Mutating a minibinder against a nucleoside 2-deoxyribosyltransferase

The target is a nucleoside 2-deoxyribosyltransferase from Paenibacillus.

Target sequence: MLNVVVLGFAMEPLEGFPDIVWASHDSSTASDLSNREYALIIEKVIMQADAVLVNLDVDALTSTEVVIMHHAYIHKKPIMGVGFREKEPVIEEMVSKRVVDLDAAVVHMRTHYTVISSG

Starting binder sequence: SNLKKKAKEFLKKIFSKKNEKDISLEEIAREIREIENIVDEEAKKGKLSKTETFKILKAILEFVFKIRKNKSAEAIKKAAKELVESILEVLENQ

A model of the two together, with the target as the first chain:
């Protein structure tokens, strides 16, 4: 079963793929101890992920999304992008595969990122 | 398991608070870090699979998200119940 961190997607389309465990981030602003707890837990979630899926069909990524991508990149987690809008070179370097839509992303991840439970 | 015991203790502690002023975010943060540490230990010991670990960490992330948005006692108690139910469900399906 694939574990995927997802950036920039609503949960509704993801519910069509219940065989994948989806974890989304929340970029909302908080002013207290919860900021630190969020930073600590999101790092642990990324470390247990099989891949990161990011919506690139946007004008700009948030700073938090870029930080999450960078963390995944340095830990050698594959980062898959949906959409073909041009991004700055640093973002392009971090993205290992780009596909046209969510369905294509799911097919690719099932084919190439599935860890067979061989123990 | 230590995780099951800690999760139940956490829920009991949160629901024992009678007044909204009795619920400390700092105390919740400490409790959550303890749960995270136990999850890490059980994953290292092989008592949690990679996917089981990810599901529990996701549930913790969702709890943190919920209390960031709404810090009322009612919301915290609801979020704590949902977190513990998620942990127990993962453990029951092993």
């Amino acid at each position: 079963m694939l574990n995927v961190v997802v950036l920039g997607f609503a949960m509704e389309p993801l519910e069509g793929f219940p065989d994948i465990v989806w974890a989304s981030h929340d970029s909302s602003t908080a002013s207290d101890l919860s900021n630190r707890e969020y930073a600590l837990i999101i790092e642990k979630v990324i470390m247990q992920a099989d891949a990161v899926l990011v919506n690139l069909d946007v004008d700009a990524l948030t700073s938090t999304e870029v930080v999450i991508m960078h963390h995944a990149y340095i830990h050698k987690k594959p980062i898959m992008g949906v959409g073909f809008r041009e991004k700055e070179p640093v973002i392009e370097e971090m993205v290992s595969k780009r596909v046209v839509d969510l369905d294509a992303a799911v097919v690719h991840m099932r084919t190439h990122y599935t860890v067979i439970s061989s123990g | 398991s230590n995780l099951k015991k800690k999760a139940k203790e956490f829920l009991k502690k949160i629901f024992s608070k009678k007044n909204e002023k009795d619920i400390s975010l700092e105390e919740i943060a400490r409790e959550i870090r303890e749960i995270e540490n136990i999850v890490d230990e059980e994953a290292k010991k092989g008592k949690l699979s990679k996917t089981e670990t990810f599901k529990i960490l996701k549930a913790i992330l969702e709890f943190v998200f919920k209390i960031r948005k709404n810090k009322s006692a009612e919301a915290i108690k609801k979020a704590a119940k949902e977190l513990v139910e998620s942990i127990l469900e993962v453990l029951e399906n092993q």

Every structure and outcome here is a computed prediction, with no affinity measurement to back it.

The first mutant carried Phe65Gln, in the binder's third helix, and predicted affinity rose. Phenylalanine had simply rested against the target's Asp26. Glutamine kept that contact, reached the target's Tyr38 and formed a hydrogen bond to the backbone of Ser24. An amide can pair with exposed backbone groups as a phenyl ring cannot, which probably suited this polar loop. The mutant became the working design.

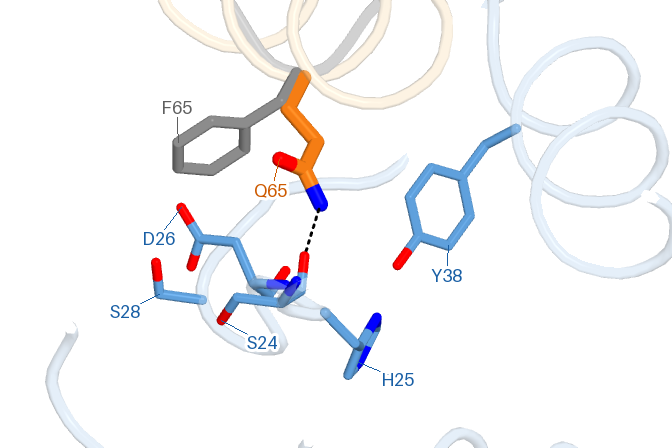
Phe65Gln near the target's Ser24, Asp26 and Tyr38, with the old side chain in gray, the new one in orange and target residues in blue. Only one of the repeated predictions is pictured each time, with dashes for its possible hydrogen bonds; the discussion ignores those that don't recur across predictions.

Lys58Arg, in the same helix, left predicted binding essentially unchanged. Both side chains hydrogen-bonded to the backbone of the target's Trp22 and lay against Ala23, although arginine no longer packed on Trp22. The binder's Gln65 also moved its hydrogen bond from the target's Ser24 backbone to that of Asp26. Either long, basic residue seemed to serve at position 58, and lysine stayed.

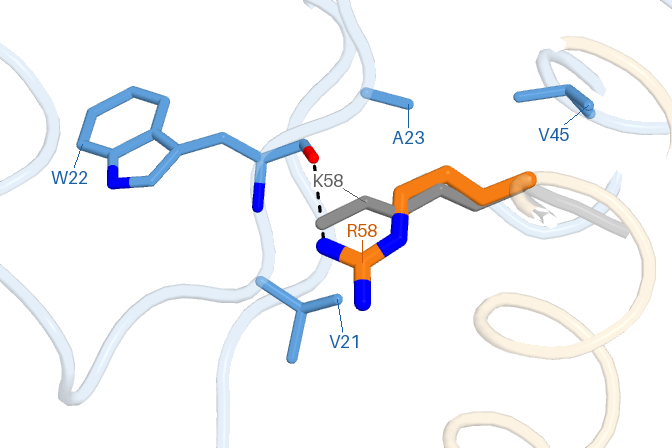
Lys58Arg beside the target's Val21, Trp22 and Ala23.

With Gln65Tyr, the modelled interaction got weaker. Tyrosine made a hydrogen bond to the target's Asp26, but gave up both the Ser24 backbone bond and the contact with Tyr38. A polar tip was apparently not enough, perhaps because the rigid ring could not place it where glutamine reached. The working design kept Gln65.

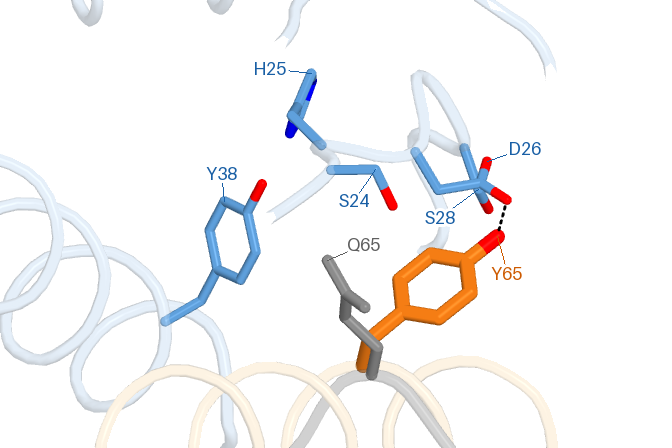
Gln65Tyr with the target's Ser24, Asp26 and Tyr38.

Predicted affinity fell sharply for Asp40Asn/Phe54Gln/Lys58Arg, which was discarded. No reliable bound arrangement emerged, so only the old contacts offer clues. The binder's Asp40 had formed a salt bridge with the target's Lys44, while Phe54 had nestled in a largely nonpolar site including the target's Val4, Val5, Val21, Ala23, Val45 and Ala49. Since Lys58Arg alone had been harmless, suspicion fell on the other two mutations. A polar amide in place of the ring was a plausible cause, but its effect could not be separated from the loss of the charge at position 40.

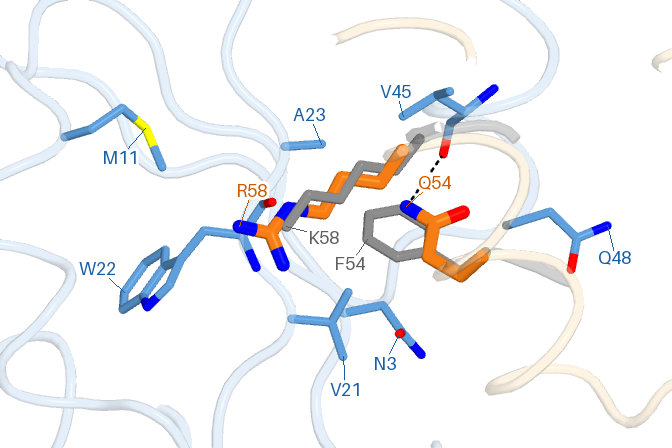
Phe54Gln and Lys58Arg among the target's Val21, Trp22, Ala23, Val45 and Gln48.

The modelled interface deteriorated with Glu36Asp, in the binder's second helix. Glutamate had lain against the target's Ile41 and Lys44, close to the similarly charged Glu37. Aspartate kept the packing and even formed a salt bridge with Lys44, but the binder's Arg33 lost contact with the target's Leu40, as did Leu57 with Ile41. Those losses may have outweighed the new ion pair, and the mutation was dropped.

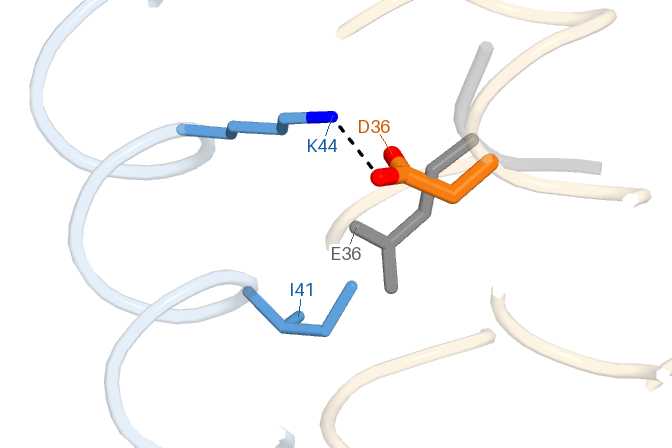
Glu36Asp next to the target's Ile41 and Lys44.

Arg33Val/Thr51Ser/Lys69Met gave weaker predicted binding and was also set aside. In the binder, Arg33 had formed a salt bridge with the target's Glu37, Lys69 had formed one with Asp26, and Thr51 had packed on Met1 while hydrogen-bonding to Asn3. The replacements only grazed these partners. Removing positive charges opposite acidic residues is a reasonable explanation, though no single mutation could be blamed.

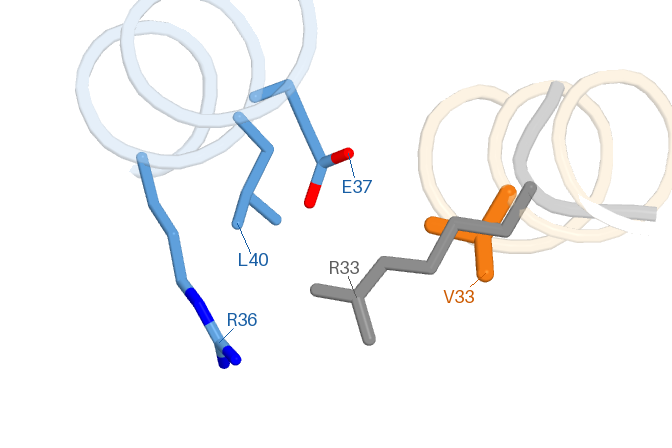
Arg33Val facing the target's Arg36, Glu37 and Leu40.

Asn2Ser made no appreciable difference to predicted affinity. This position in the binder's first helix had no lasting contact with the target as either residue, so little was at stake. The working design retained asparagine.

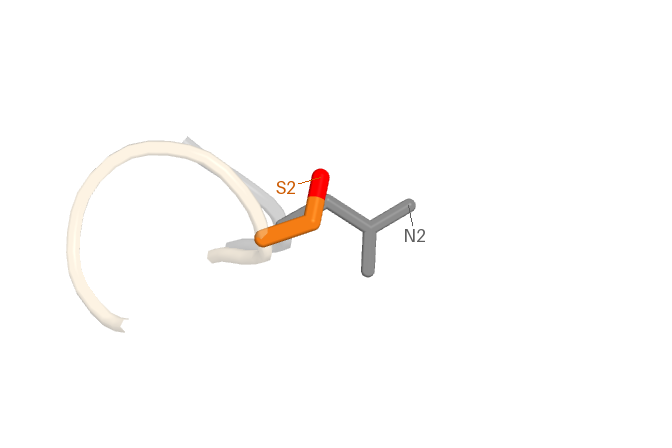
Asn2Ser, with no target residue near enough to be drawn.

For Gln65Leu, predicted binding was weaker. Leucine touched the target's Asp26 and Tyr38 just as glutamine had, but could not hydrogen-bond to the Ser24 backbone. With the packing partners unchanged, this comparison suggested that glutamine's advantage over phenylalanine, tyrosine and leucine lay in bonding to the backbone of this loop. Gln65 stayed.

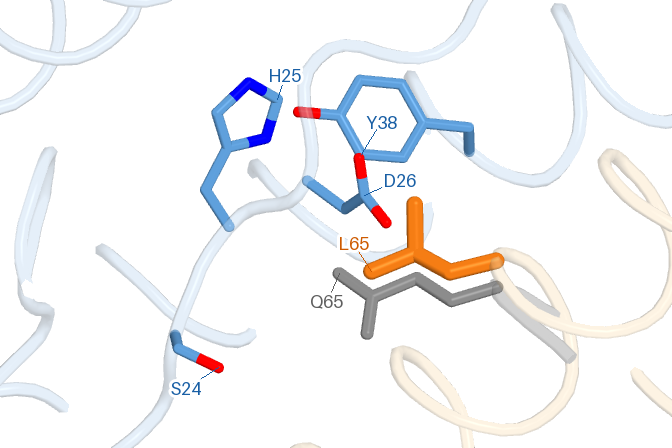
Gln65Leu beside the target's Ser24, Asp26 and Tyr38.

The modelled interaction held steady with Glu36Leu. Leucine removed the negative charge near the target's Glu37 and added Leu40 to the existing contacts with Ile41 and Lys44. However, the binder's Leu57, Leu61 and Arg68 lost packing against the target's Ile41, Val45 and Ser34, respectively. Gains and losses may have cancelled, and the mutation was not adopted.

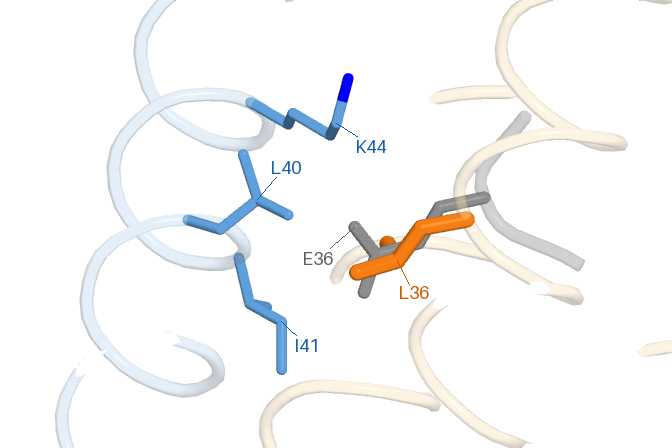
Glu36Leu against the target's Leu40, Ile41 and Lys44.

Glu36Gln strengthened predicted binding. Glutamine preserved the packing on the target's Ile41 and Lys44 without placing a negative charge near Glu37, and the binder's Arg68 gained a hydrogen bond to the backbone of the target's Ser28. Leucine had also removed the charge, so the benefit probably came from doing so while keeping glutamate's shape and polarity. The working design now carried Gln36 and Gln65.

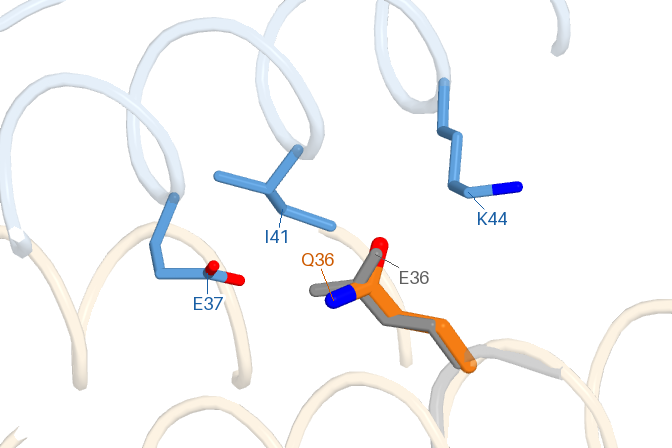
Glu36Gln with the target's Glu37, Ile41 and Lys44.

Predicted affinity fell with Ile60Leu, in the binder's third helix. Both isomers touched the target's Ile41, but in the mutant the binder's Leu57 lost its contacts with Ile41 and Gln48, and Thr51 came away from Met1. Moving the side-chain branch may have altered how the helix sat on the target, a reminder that equal size does not guarantee equal fit. Isoleucine was retained.

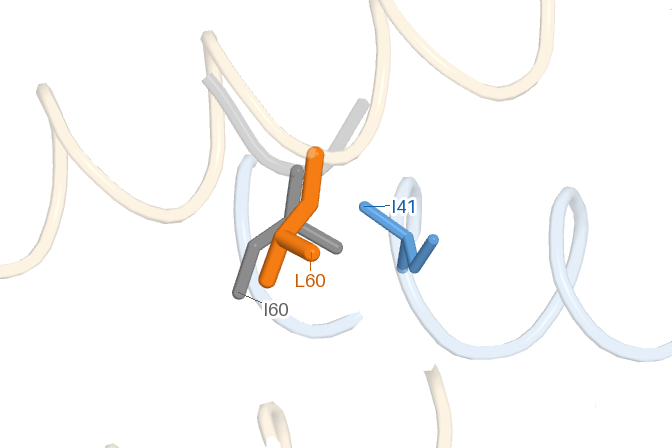
Ile60Leu beside the target's Ile41.

Leu57Gln made the modelled interaction much weaker. Leucine had lain along a target helix, against Ile41, Lys44 and Gln48. Glutamine touched Lys44 and Val45 instead, and the binder's Gln36 also lost its contact with Ile41. Pressing an amide against nonpolar surface, with no hydrogen bond to repay the water it shed, was probably costly. New contacts elsewhere did not compensate, and Leu57 stayed.

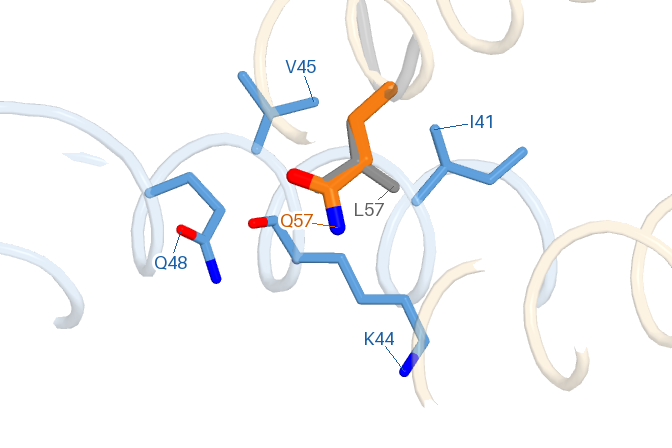
Leu57Gln among the target's Ile41, Lys44, Val45 and Gln48.

With Glu26Phe/Ala29Phe/Glu31Leu, all in the binder's second helix, the modelled interface improved. Ala29 had reached only the target's Glu37, whereas Phe29 also covered Leu33 and Ser34. Phe26 merely brushed Leu33, which glutamate had packed against, and position 31 made no steady contact before or after. The binder's Gln65 and Arg68 gained hydrogen bonds to the target's Tyr38 and Ser34, respectively. The wider coverage by Phe29 was an appealing explanation, but removing negative charges near an acidic surface might also have helped. All three mutations entered the working design.

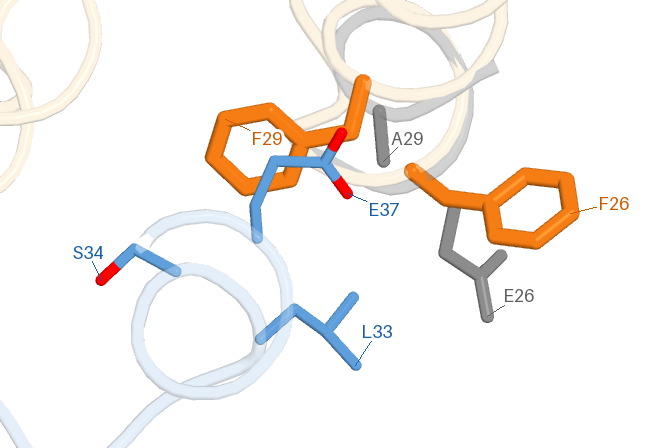
Ala29Phe and Glu26Phe near the target's Leu33, Ser34 and Glu37.

Phe29Ala/Arg33Gln/Gln36Lys caused a large fall in predicted affinity. Alanine gave up the contacts with the target's Leu33 and Ser34, and Gln33 lost arginine's salt bridge to Glu37. Lys36 formed its own bridge to Glu37, but the binder's Gln65 and Arg68 lost their hydrogen bonds to the target's Tyr38 and Ser34. Replacing the ion pair apparently could not offset the combined losses, and the mutant was rejected.

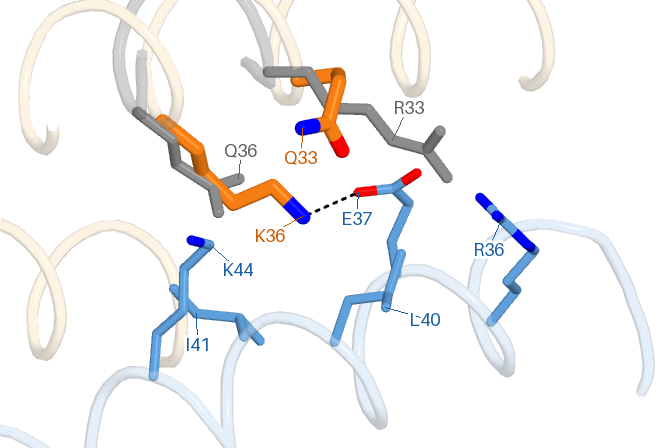
Gln36Lys and Arg33Gln by the target's Glu37, Leu40, Ile41 and Lys44.

The modelled interaction weakened with Leu57Ala. In the current working design, leucine touched the target's Ile41, Lys44, Val45 and Gln48, while alanine reached only Val45. Taken with the glutamine mutant, this suggested that the position needed both bulk and nonpolar character. Leucine was kept.

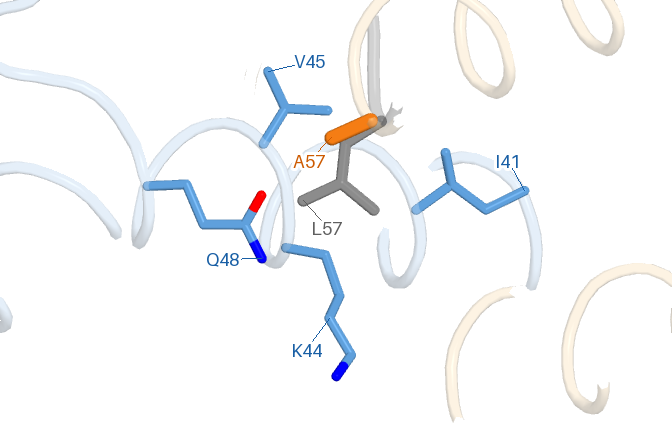
Leu57Ala opposite the target's Ile41, Lys44, Val45 and Gln48.

Predicted binding was weaker for Gln36Ile/Phe54Tyr/Arg68Thr, which was not carried forward. Ile36 kept glutamine's packing partners. Tyr54 remained in the nonpolar site and hydrogen-bonded to the backbone of the target's Val4, though it lost Val5. Short Thr68 forfeited arginine's hydrogen bonds to the target's Ser28, Ser34 and Asn35, along with its packing on Ala30 and Tyr38. That was the most conspicuous loss, but none of these mutations was tested alone.

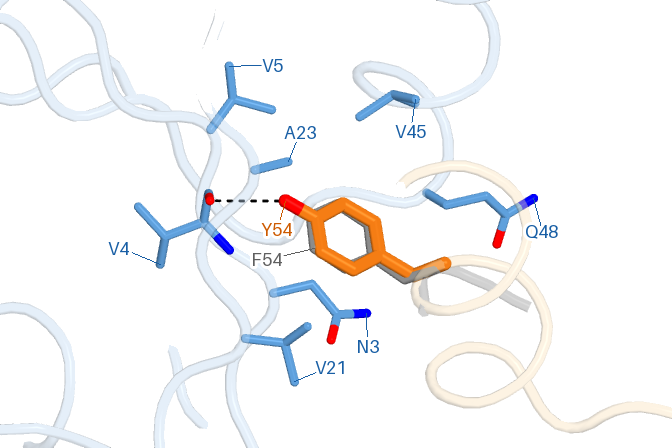
Phe54Tyr surrounded by the target's Val4, Val5, Val21, Ala23 and Val45.

The best design overall carried Glu26Phe/Ala29Phe/Glu31Leu/Glu36Gln/Phe65Gln. Its interface was modelled with confidence, and its predicted binding was far stronger than that of the starting binder.

Final binder sequence: SNLKKKAKEFLKKIFSKKNEKDISLFEIFRLIREIQNIVDEEAKKGKLSKTETFKILKAILEFVQKIRKNKSAEAIKKAAKELVESILEVLENQ

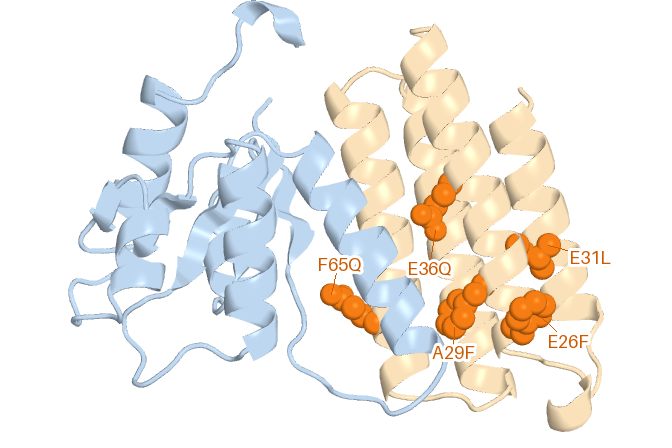
The final complex, with the target in pale blue, the binder in pale orange and side chains that differ from the start as orange spheres.

For this target, the predictions favor a nonpolar core on the binder's third helix: Phe54 in the site around the target's Val21, Ala23 and Val45, with Leu57, Ile60 and Leu61 along the helix bearing Ile41. Around that core, they favor long polar side chains that reach the target's backbone, namely lysine or arginine at 58 for Trp22, Gln65 for Ser24, and Arg68 for Ser28 and Ser34. On the binder's second helix, they favor neutral Gln36 near the target's Glu37 and a large ring at 29 over Leu33 and Ser34. The binder's Arg33, Asp40 and Lys69 supply opposite charges for the target's Glu37, Lys44 and Asp26. Support for positions 29, 33, 40, 54, 68 and 69 comes only from contacts and combined mutations, and Leu61 was never varied.

The predictions argue against a small or polar residue at 57, leucine at 60, an acidic residue at 36, and aromatic residues or leucine at 65. They also discourage trading established packing for a new salt bridge or hydrogen bond.